Mutating a nanobody against a phage protein

The site on this phage protein from Gammaproteobacteria poses a mixed chemical problem: a binder must accommodate acidic side chains, hydrophobic ones and the exposed backbone of a strand, all close together. All structures and changes in binding here come from computation, not from measurement.

Target: MDIEITSPINIRLDVIELDEHIPSLKFNFEIQVDKFSYSLNVSSNAWLECQCLDEFIDNMRNGDIAHLKDMNGCFELILNPVLGWLEWSCAKEDLHGYTTVSKGKEKLTDDAKSAIYAAFNDYPKWW

Starting nanobody: QVQLVESGGGLVQPGGSLRLSCAASGFTFSDFIMYWVRQAPGKGPEWLSHMSPSGGITKYTDSVKGRFTISRDNAKNTLYLQMNSLKPDDTAVYYCVAIPTRNLKLVYWGQGTQVTVSS

This is the structural model for those sequences.
């Protein structure tokens, strides 16, 4: 089962593994940005605490700034529903300890806010 | 080879009780999330309940909450569904479903057991 966002940019989270002991999810993620004469595709995987996902959904419901961060600082998604923006970042460390970072900030329309909330809130929780 | 075999179905009067069992083999049972799903004639599948690998987390759909109890015995590789206060609307084929925590895209189904609630 995956969580799919199609606006303002394409973000797909595909949950593939569970750790019940510290309730956490391993997910594959893909971020696709297509702009006039510019495109970016980032994909990797990360571990996310189940509680972080619950808090992210609750904050979206309450109209608060919502942060989704993985356990190792490799993936971050931030929604500000009042100011109407979405911010994302990904970081990957190579074998030599050097880090590549990708990031972006997008306008978040009312329709996009509602669709993003539904995509996350409708994900069937097993925790 | 993963196998799930349900048993304990049958004909029961309204208000009665049944206990379903699901015997699992061919995999490490304690690594799987276990589910009960039913399908009534002419309807789509309905998720009823699930239990985490250790049994520490359980969830129920509203229509069975308080009447049905999911449990597992990891030493016996068996999942159970205790069904109390049965109604005619509970008439369905009941399936055991297993999903490994190491690959949530894999879904294994049993063959099902019929439960009929009728006077």
């Amino acid at each position: 089962m995956d969580i799919e966002i199609t606006s303002p940019i394409n973000i797909r989270l595909d949950v593939i593994e569970l750790d019940e002991h510290i309730p956490s999810l391993k997910f594959n993620f893909e971020i696709q940005v297509d702009k006039f004469s510019y495109s970016l595709n980032v994909s990797s995987n990360a571990w996310l605490e189940c509680q972080c996902l619950d808090e992210f959904i609750d904050n979206m419901r309450n109209g608060d700034i919502a942060h989704l961060k993985d356990m190792n600082g490799c993936f971050e998604l931030i929604l500000n529903p009042v100011l109407g923006w979405l911010e994302w970042s990904c970081a990957k460390e190579d074998l030599h300890g050097y880090t590549t970072v990708s990031k972006g900030k997008e306008k978040l329309t009312d329709d996009a806010k509602s669709a993003i909330y539904a995509a996350f809130n409708d994900y069937p929780k097993w925790w | 080879q993963v196998q799930l075999v349900e048993s304990g179905g049958g004909l029961v009067q309204p208000g009665g009780s049944l206990r379903l069992s699901c015997a699992a083999s061919g995999f490490t049972f304690s690594d799987f999330i276990m589910y009960w799903v039913r399908q009534a004639p002419g309807k789509g599948p309905e998720w009823l309940s699930h239990m985490s690998p250790s049994g520490g987390i359980t969830k129920y759909t509203d229509s069975v909450k308080g009447r049905f109890t999911i449990s597992r015995d990891n030493a016996k590789n068996t999942l159970y569904l205790q069904m109390n206060s049965l109604k005619p609307d509970d008439t369905a084929v009941y399936y055991c479903v297993a999903i490994p925590t190491r690959n949530l895209k894999l879904v294994y189904w049993g063959q099902g057991t019929q439960v009929t609630v009728s006077s």

Residues are numbered sequentially along each chain, not by an antibody scheme. Initially, the binder's CDR3 pairs backbones with target I16 and L18, and its K105 forms a salt bridge with target D14. CDR2 meets the target's loop residue E20 and terminal W126 and W127. Each trial mutates the incumbent, the best design so far.

1. Following G56L and L104V, the target is predicted to be bound far better than by the starting design. In CDR2, G56 only grazes target E20, whereas leucine lies against E20 and H21. In CDR3, valine keeps the backbone hydrogen bond to target I16 and the contacts along V15 to E17, trading W126 for L18. Binder I57 also gains target E20 and P23, and K105 a salt bridge with D2. Closer nonpolar fit may explain the gain, though neither mutation is isolated. Both enter the incumbent.

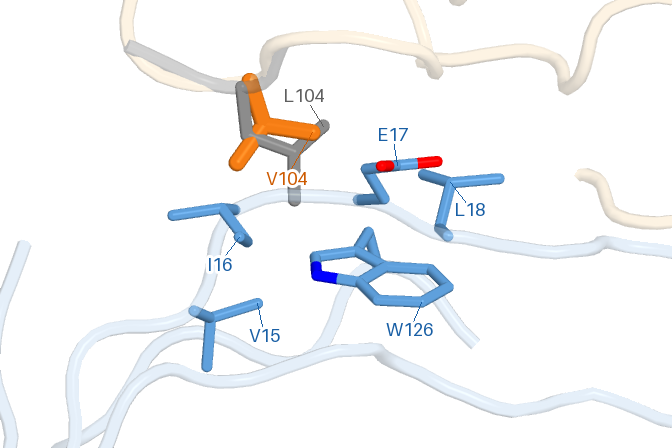
L104V beside target V15 to L18 and W126, with the old side chain gray, the new one orange and target residues blue. In every panel, a dashed line is a polar contact in that particular model; the discussion ignores those that don't recur across predictions.

2. The S54D and G55L variant probably binds far less strongly. Binder S54 hydrogen-bonds to target E20, which G55 just brushes; the variant has no reliable pose. Aspartate may repel E20, or leucine may strain a turn suited to glycine. Both are discarded.

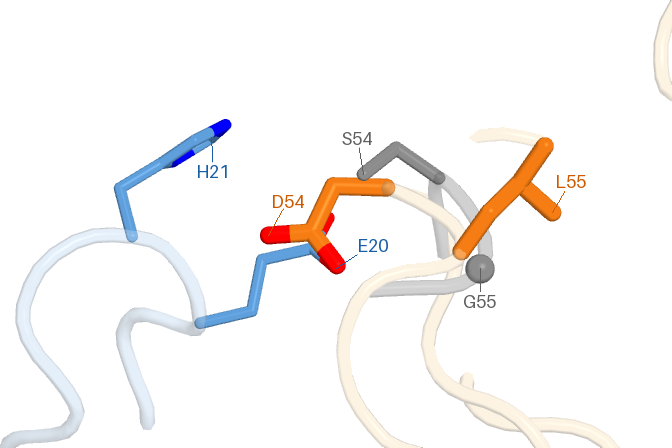
S54D and G55L near target E20 and H21, overlaid on the earlier pose.

3. Once L56P and R102D are introduced, the predicted interaction weakens sharply, with no convincing placement. Proline gives up the leucine surface against target E20 and H21 and restricts the CDR2 backbone. R102, in CDR3, scarcely meets target I16 and E17, but reversing its charge near an acidic strand could be costly. The incumbent stands.

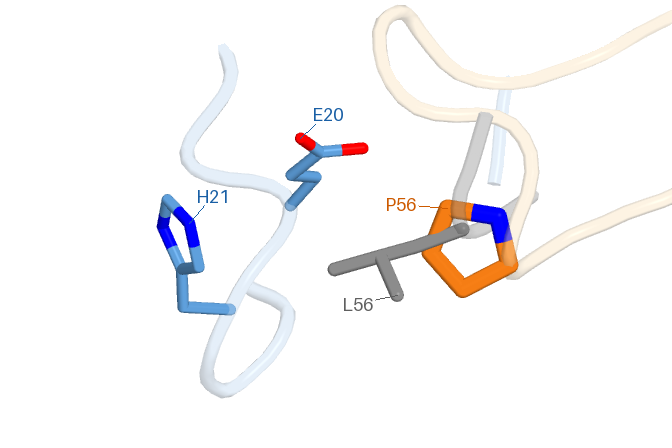
L56P beside target E20 and H21.

4. Following L56D and T101I, the modelled complex shows severely impaired binding and no settled geometry. Aspartate puts negative charge where leucine covers target E20. Binder T101 touches and pairs backbones with target L18, and bulkier isoleucine might disturb that pairing. Neither is kept.

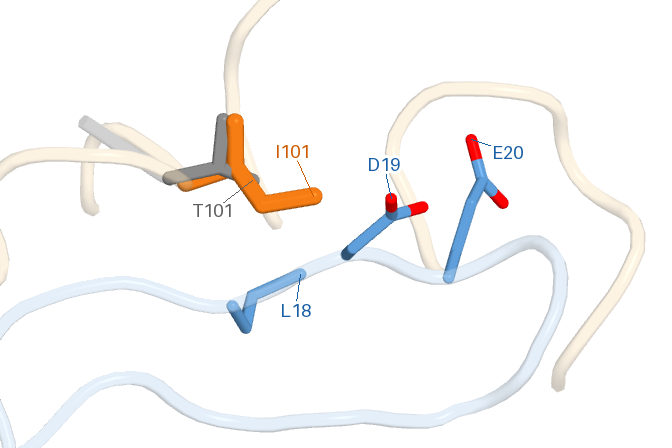
T101I near target L18, D19 and E20, overlaid on the earlier pose.

5. With L56I and R102D, the complex seems far more loosely bound in the model, and its arrangement is uncertain. Isoleucine stays hydrophobic but branches nearer the backbone, perhaps fitting target E20 and H21 poorly. R102D recurs from trial 3 and could account for both losses. The pair is dropped.

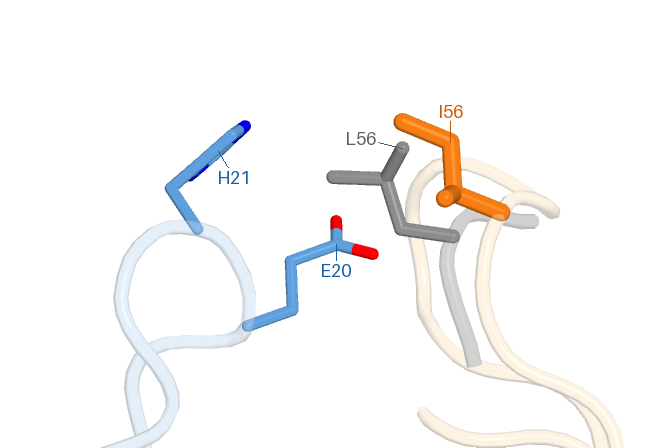
L56I near target E20 and H21, overlaid on the earlier pose.

6. Following P53V and L56N, the target is expected to be bound far worse than by the incumbent. Both original CDR2 residues rest against target E20, and no dependable pose remains. Valine loses proline's backbone constraint and asparagine loses leucine's nonpolar surface; either could matter. The incumbent stays.

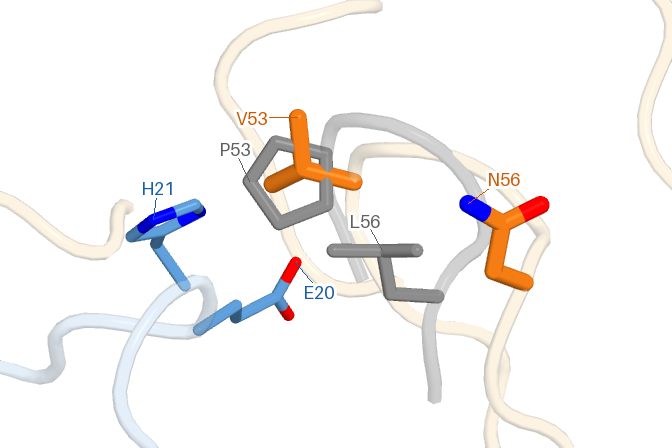
P53V and L56N beside target E20 and H21.

7. The N103W variant probably binds much less strongly. Binder N103 makes only glancing contact with target I16, so lost contacts do not explain why the variant cannot be placed reliably. Tryptophan may crowd or reshape CDR3 between its strand-pairing residues. Asparagine is retained.

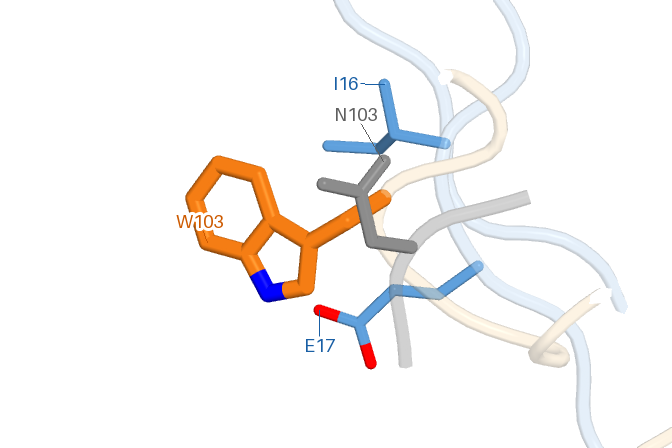
N103W near target I16 and E17, overlaid on the earlier pose.

8. Once I57E and V104L are introduced, the computed interaction weakens greatly and loses its defined pose. Binder I57 nestles among target E20, P23, W126 and W127, a largely nonpolar, partly acidic setting ill suited to glutamate. Leucine at 104 pairs with the strand in the starting design, so I57E is the likelier cause, though untested alone. Both are rejected.

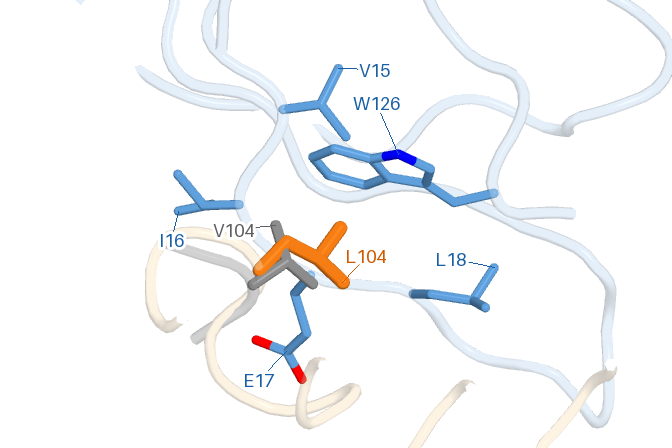
V104L beside target V15 to L18 and W126.

9. Following P53Y and T101N, the complex shows heavily impaired predicted binding, without a trustworthy pose. Tyrosine is much larger than the proline touching target E20. Asparagine lacks threonine's branching, which may support the backbone pairing with target L18. Neither goes forward.

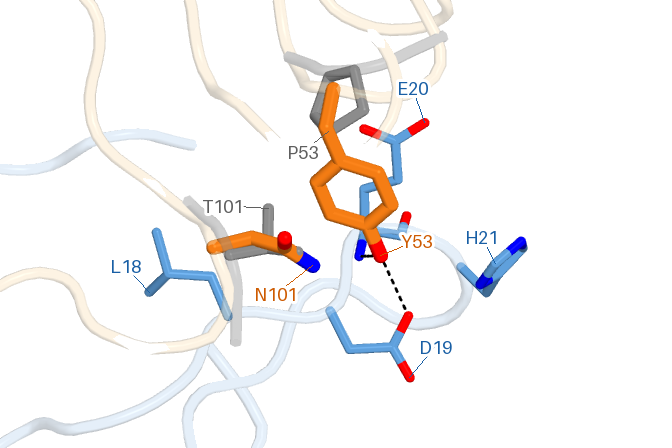
P53Y and T101N beside target L18 to H21.

10. With R102A and V104W, the modelled complex seems much more loosely bound. Alanine removes a positive charge near target E17, while tryptophan may be too large for valine's place along V15 to L18. No credible pose emerges to test either idea, and the incumbent remains.

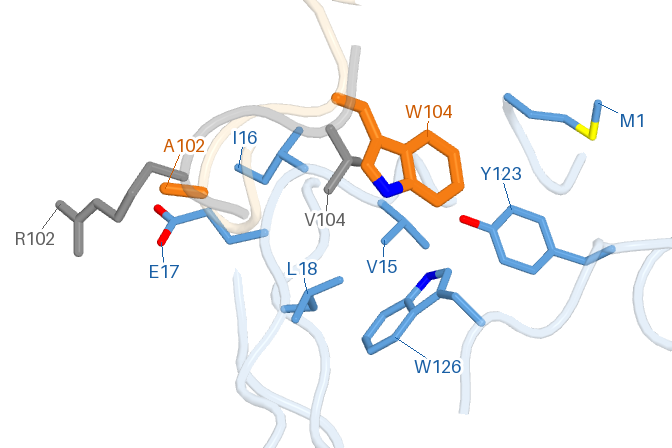
R102A and V104W near target M1, V15 to L18, Y123 and W126, overlaid on the earlier pose.

11. Following I33S, the target is predicted to be bound far worse than by the incumbent, in no clear orientation. I33, in CDR1, leans on target L18. Small, polar serine presumably cannot supply this hydrophobic contact, and here the loss belongs to a single mutation. Isoleucine stays.

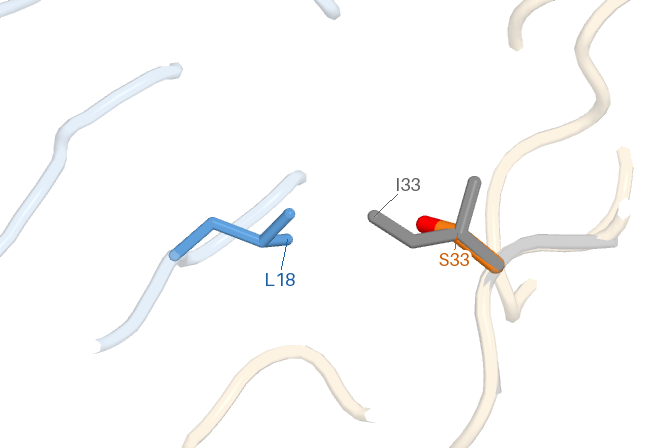
I33S near target L18, overlaid on the earlier pose.

12. The P53I variant probably binds far less strongly, and its placement is unresolved. Proline touches target E20, and another nonpolar side chain does not stand in for it. Consistent with the valine and tyrosine variants, this suggests that the ring helps shape CDR2. Proline is kept.

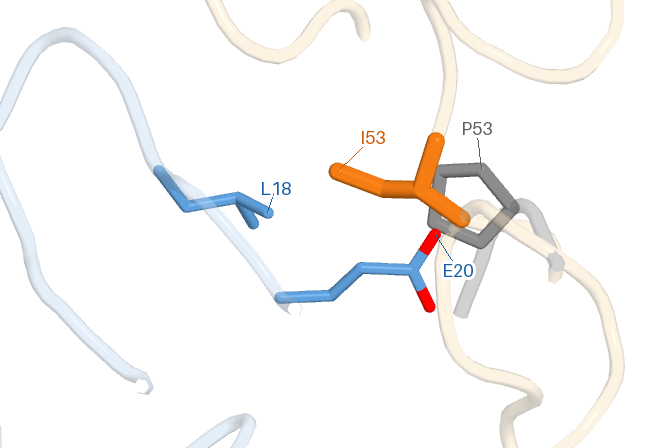
P53I near target L18 and E20, overlaid on the earlier pose.

13. Once S52L and S54H are introduced, the predicted interaction strengthens. Both CDR2 serines give up side-chain hydrogen bonds to target E20. L52 still touches E20 and now reaches W126; H54 lies against E20 and preserves its backbone hydrogen bond. Binder G55 gains a backbone hydrogen bond to E20, while P53 draws away. Broader coverage without negative charge may outweigh the lost hydroxyls, though the credit cannot be divided. Both join the incumbent.

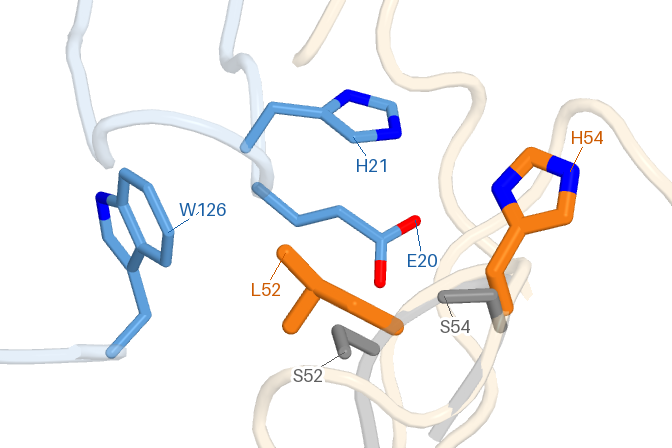
S52L and S54H beside target E20, H21 and W126.

14. Following Y35F, the complex shows improved binding in the prediction. Neither tyrosine nor phenylalanine at this CDR1 position touches the target consistently, so contacts do not explain the gain. Removing the hydroxyl might alter packing beneath the binder's loops. F35 is carried forward.

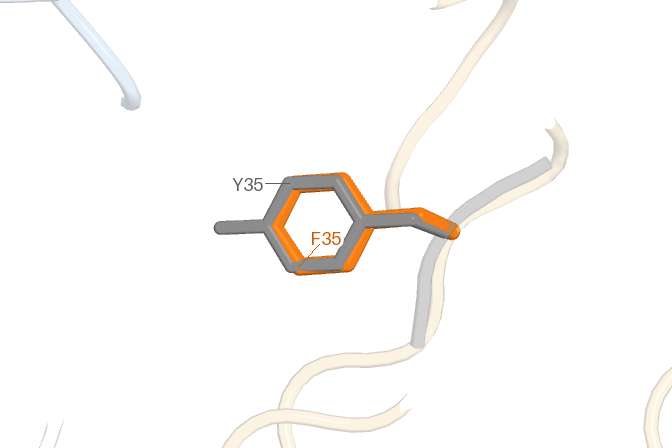
Y35F, with no target residue close enough to be drawn.

15. With P53E and N103I, the computed complex seems far more loosely bound and has no assured pose. In the incumbent, P53 and N103 only skim target E20 and I16, respectively. Both may serve loop shape, and glutamate also brings like charge toward E20. Neither mutation is adopted.

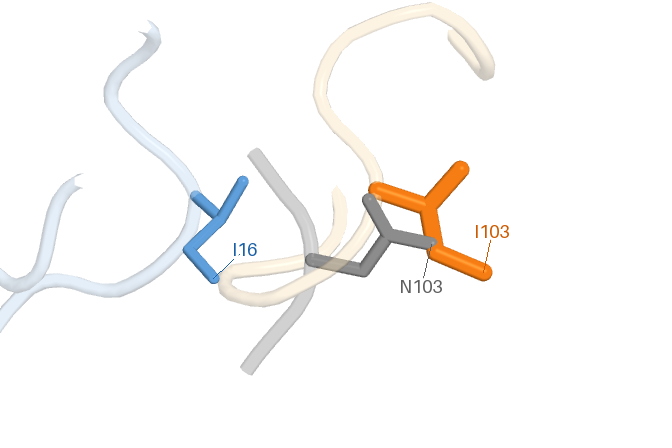
N103I near target I16, overlaid on the earlier pose.

16. Following L56V and I57M, the target is expected to be bound far worse than by the incumbent. L56, which by now also hydrogen-bonds to target E20 through its backbone, gives way to a valine that hardly reaches E20 and loses H21. Methionine keeps W127 but loses E20, P23 and W126. Backbone hydrogen bonds from binder G55 to E20 and K105 to V15 also vanish. New contacts of binder I33 with W126 and P53 with E20 apparently cannot compensate, suggesting that shape matters as well as hydrophobicity. Both mutations are discarded.

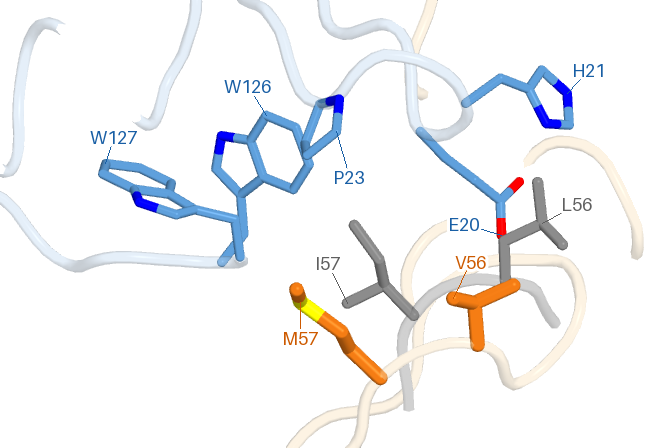
L56V and I57M beside target E20, H21, P23, W126 and W127.

The best design is that of trial 14, carrying Y35F, S52L, S54H, G56L and L104V. It is predicted to bind far better than the start, with moderate confidence in the modelled interface.

Final nanobody: QVQLVESGGGLVQPGGSLRLSCAASGFTFSDFIMFWVRQAPGKGPEWLSHMLPHGLITKYTDSVKGRFTISRDNAKNTLYLQMNSLKPDDTAVYYCVAIPTRNVKLVYWGQGTQVTVSS

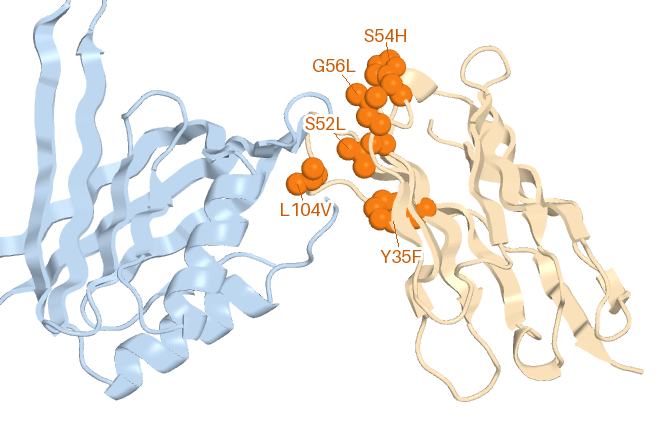
The final complex, target pale blue and binder pale orange, with side chains that differ from the start as orange spheres.

Along the target's strand, the predictions favor backbone pairing from binder T101 and a compact V104, hydrophobic I33 against target L18, and positive K105 facing target D2 and D14. Around target E20, they favor backbone hydrogen bonds from binder H54, G55 and L56, with L52, L56 and I57 supplying nonpolar cover that extends to target H21, P23 and the terminal tryptophans. Binder H50 and K59 hydrogen-bond to the backbone of those tryptophans, although neither they nor K105 are varied. Away from close contact, proline at 53, asparagine at 103 and phenylalanine at 35 are preferred.

The clearest things to avoid are serine at 33, isoleucine at 53 and tryptophan at 103, each unfavorable alone. Acidic residues in CDR2 or at 102, tryptophan at 104, and departures from L56, I57 or T101 also accompany large predicted losses, but only in paired mutations, so their individual costs remain uncertain.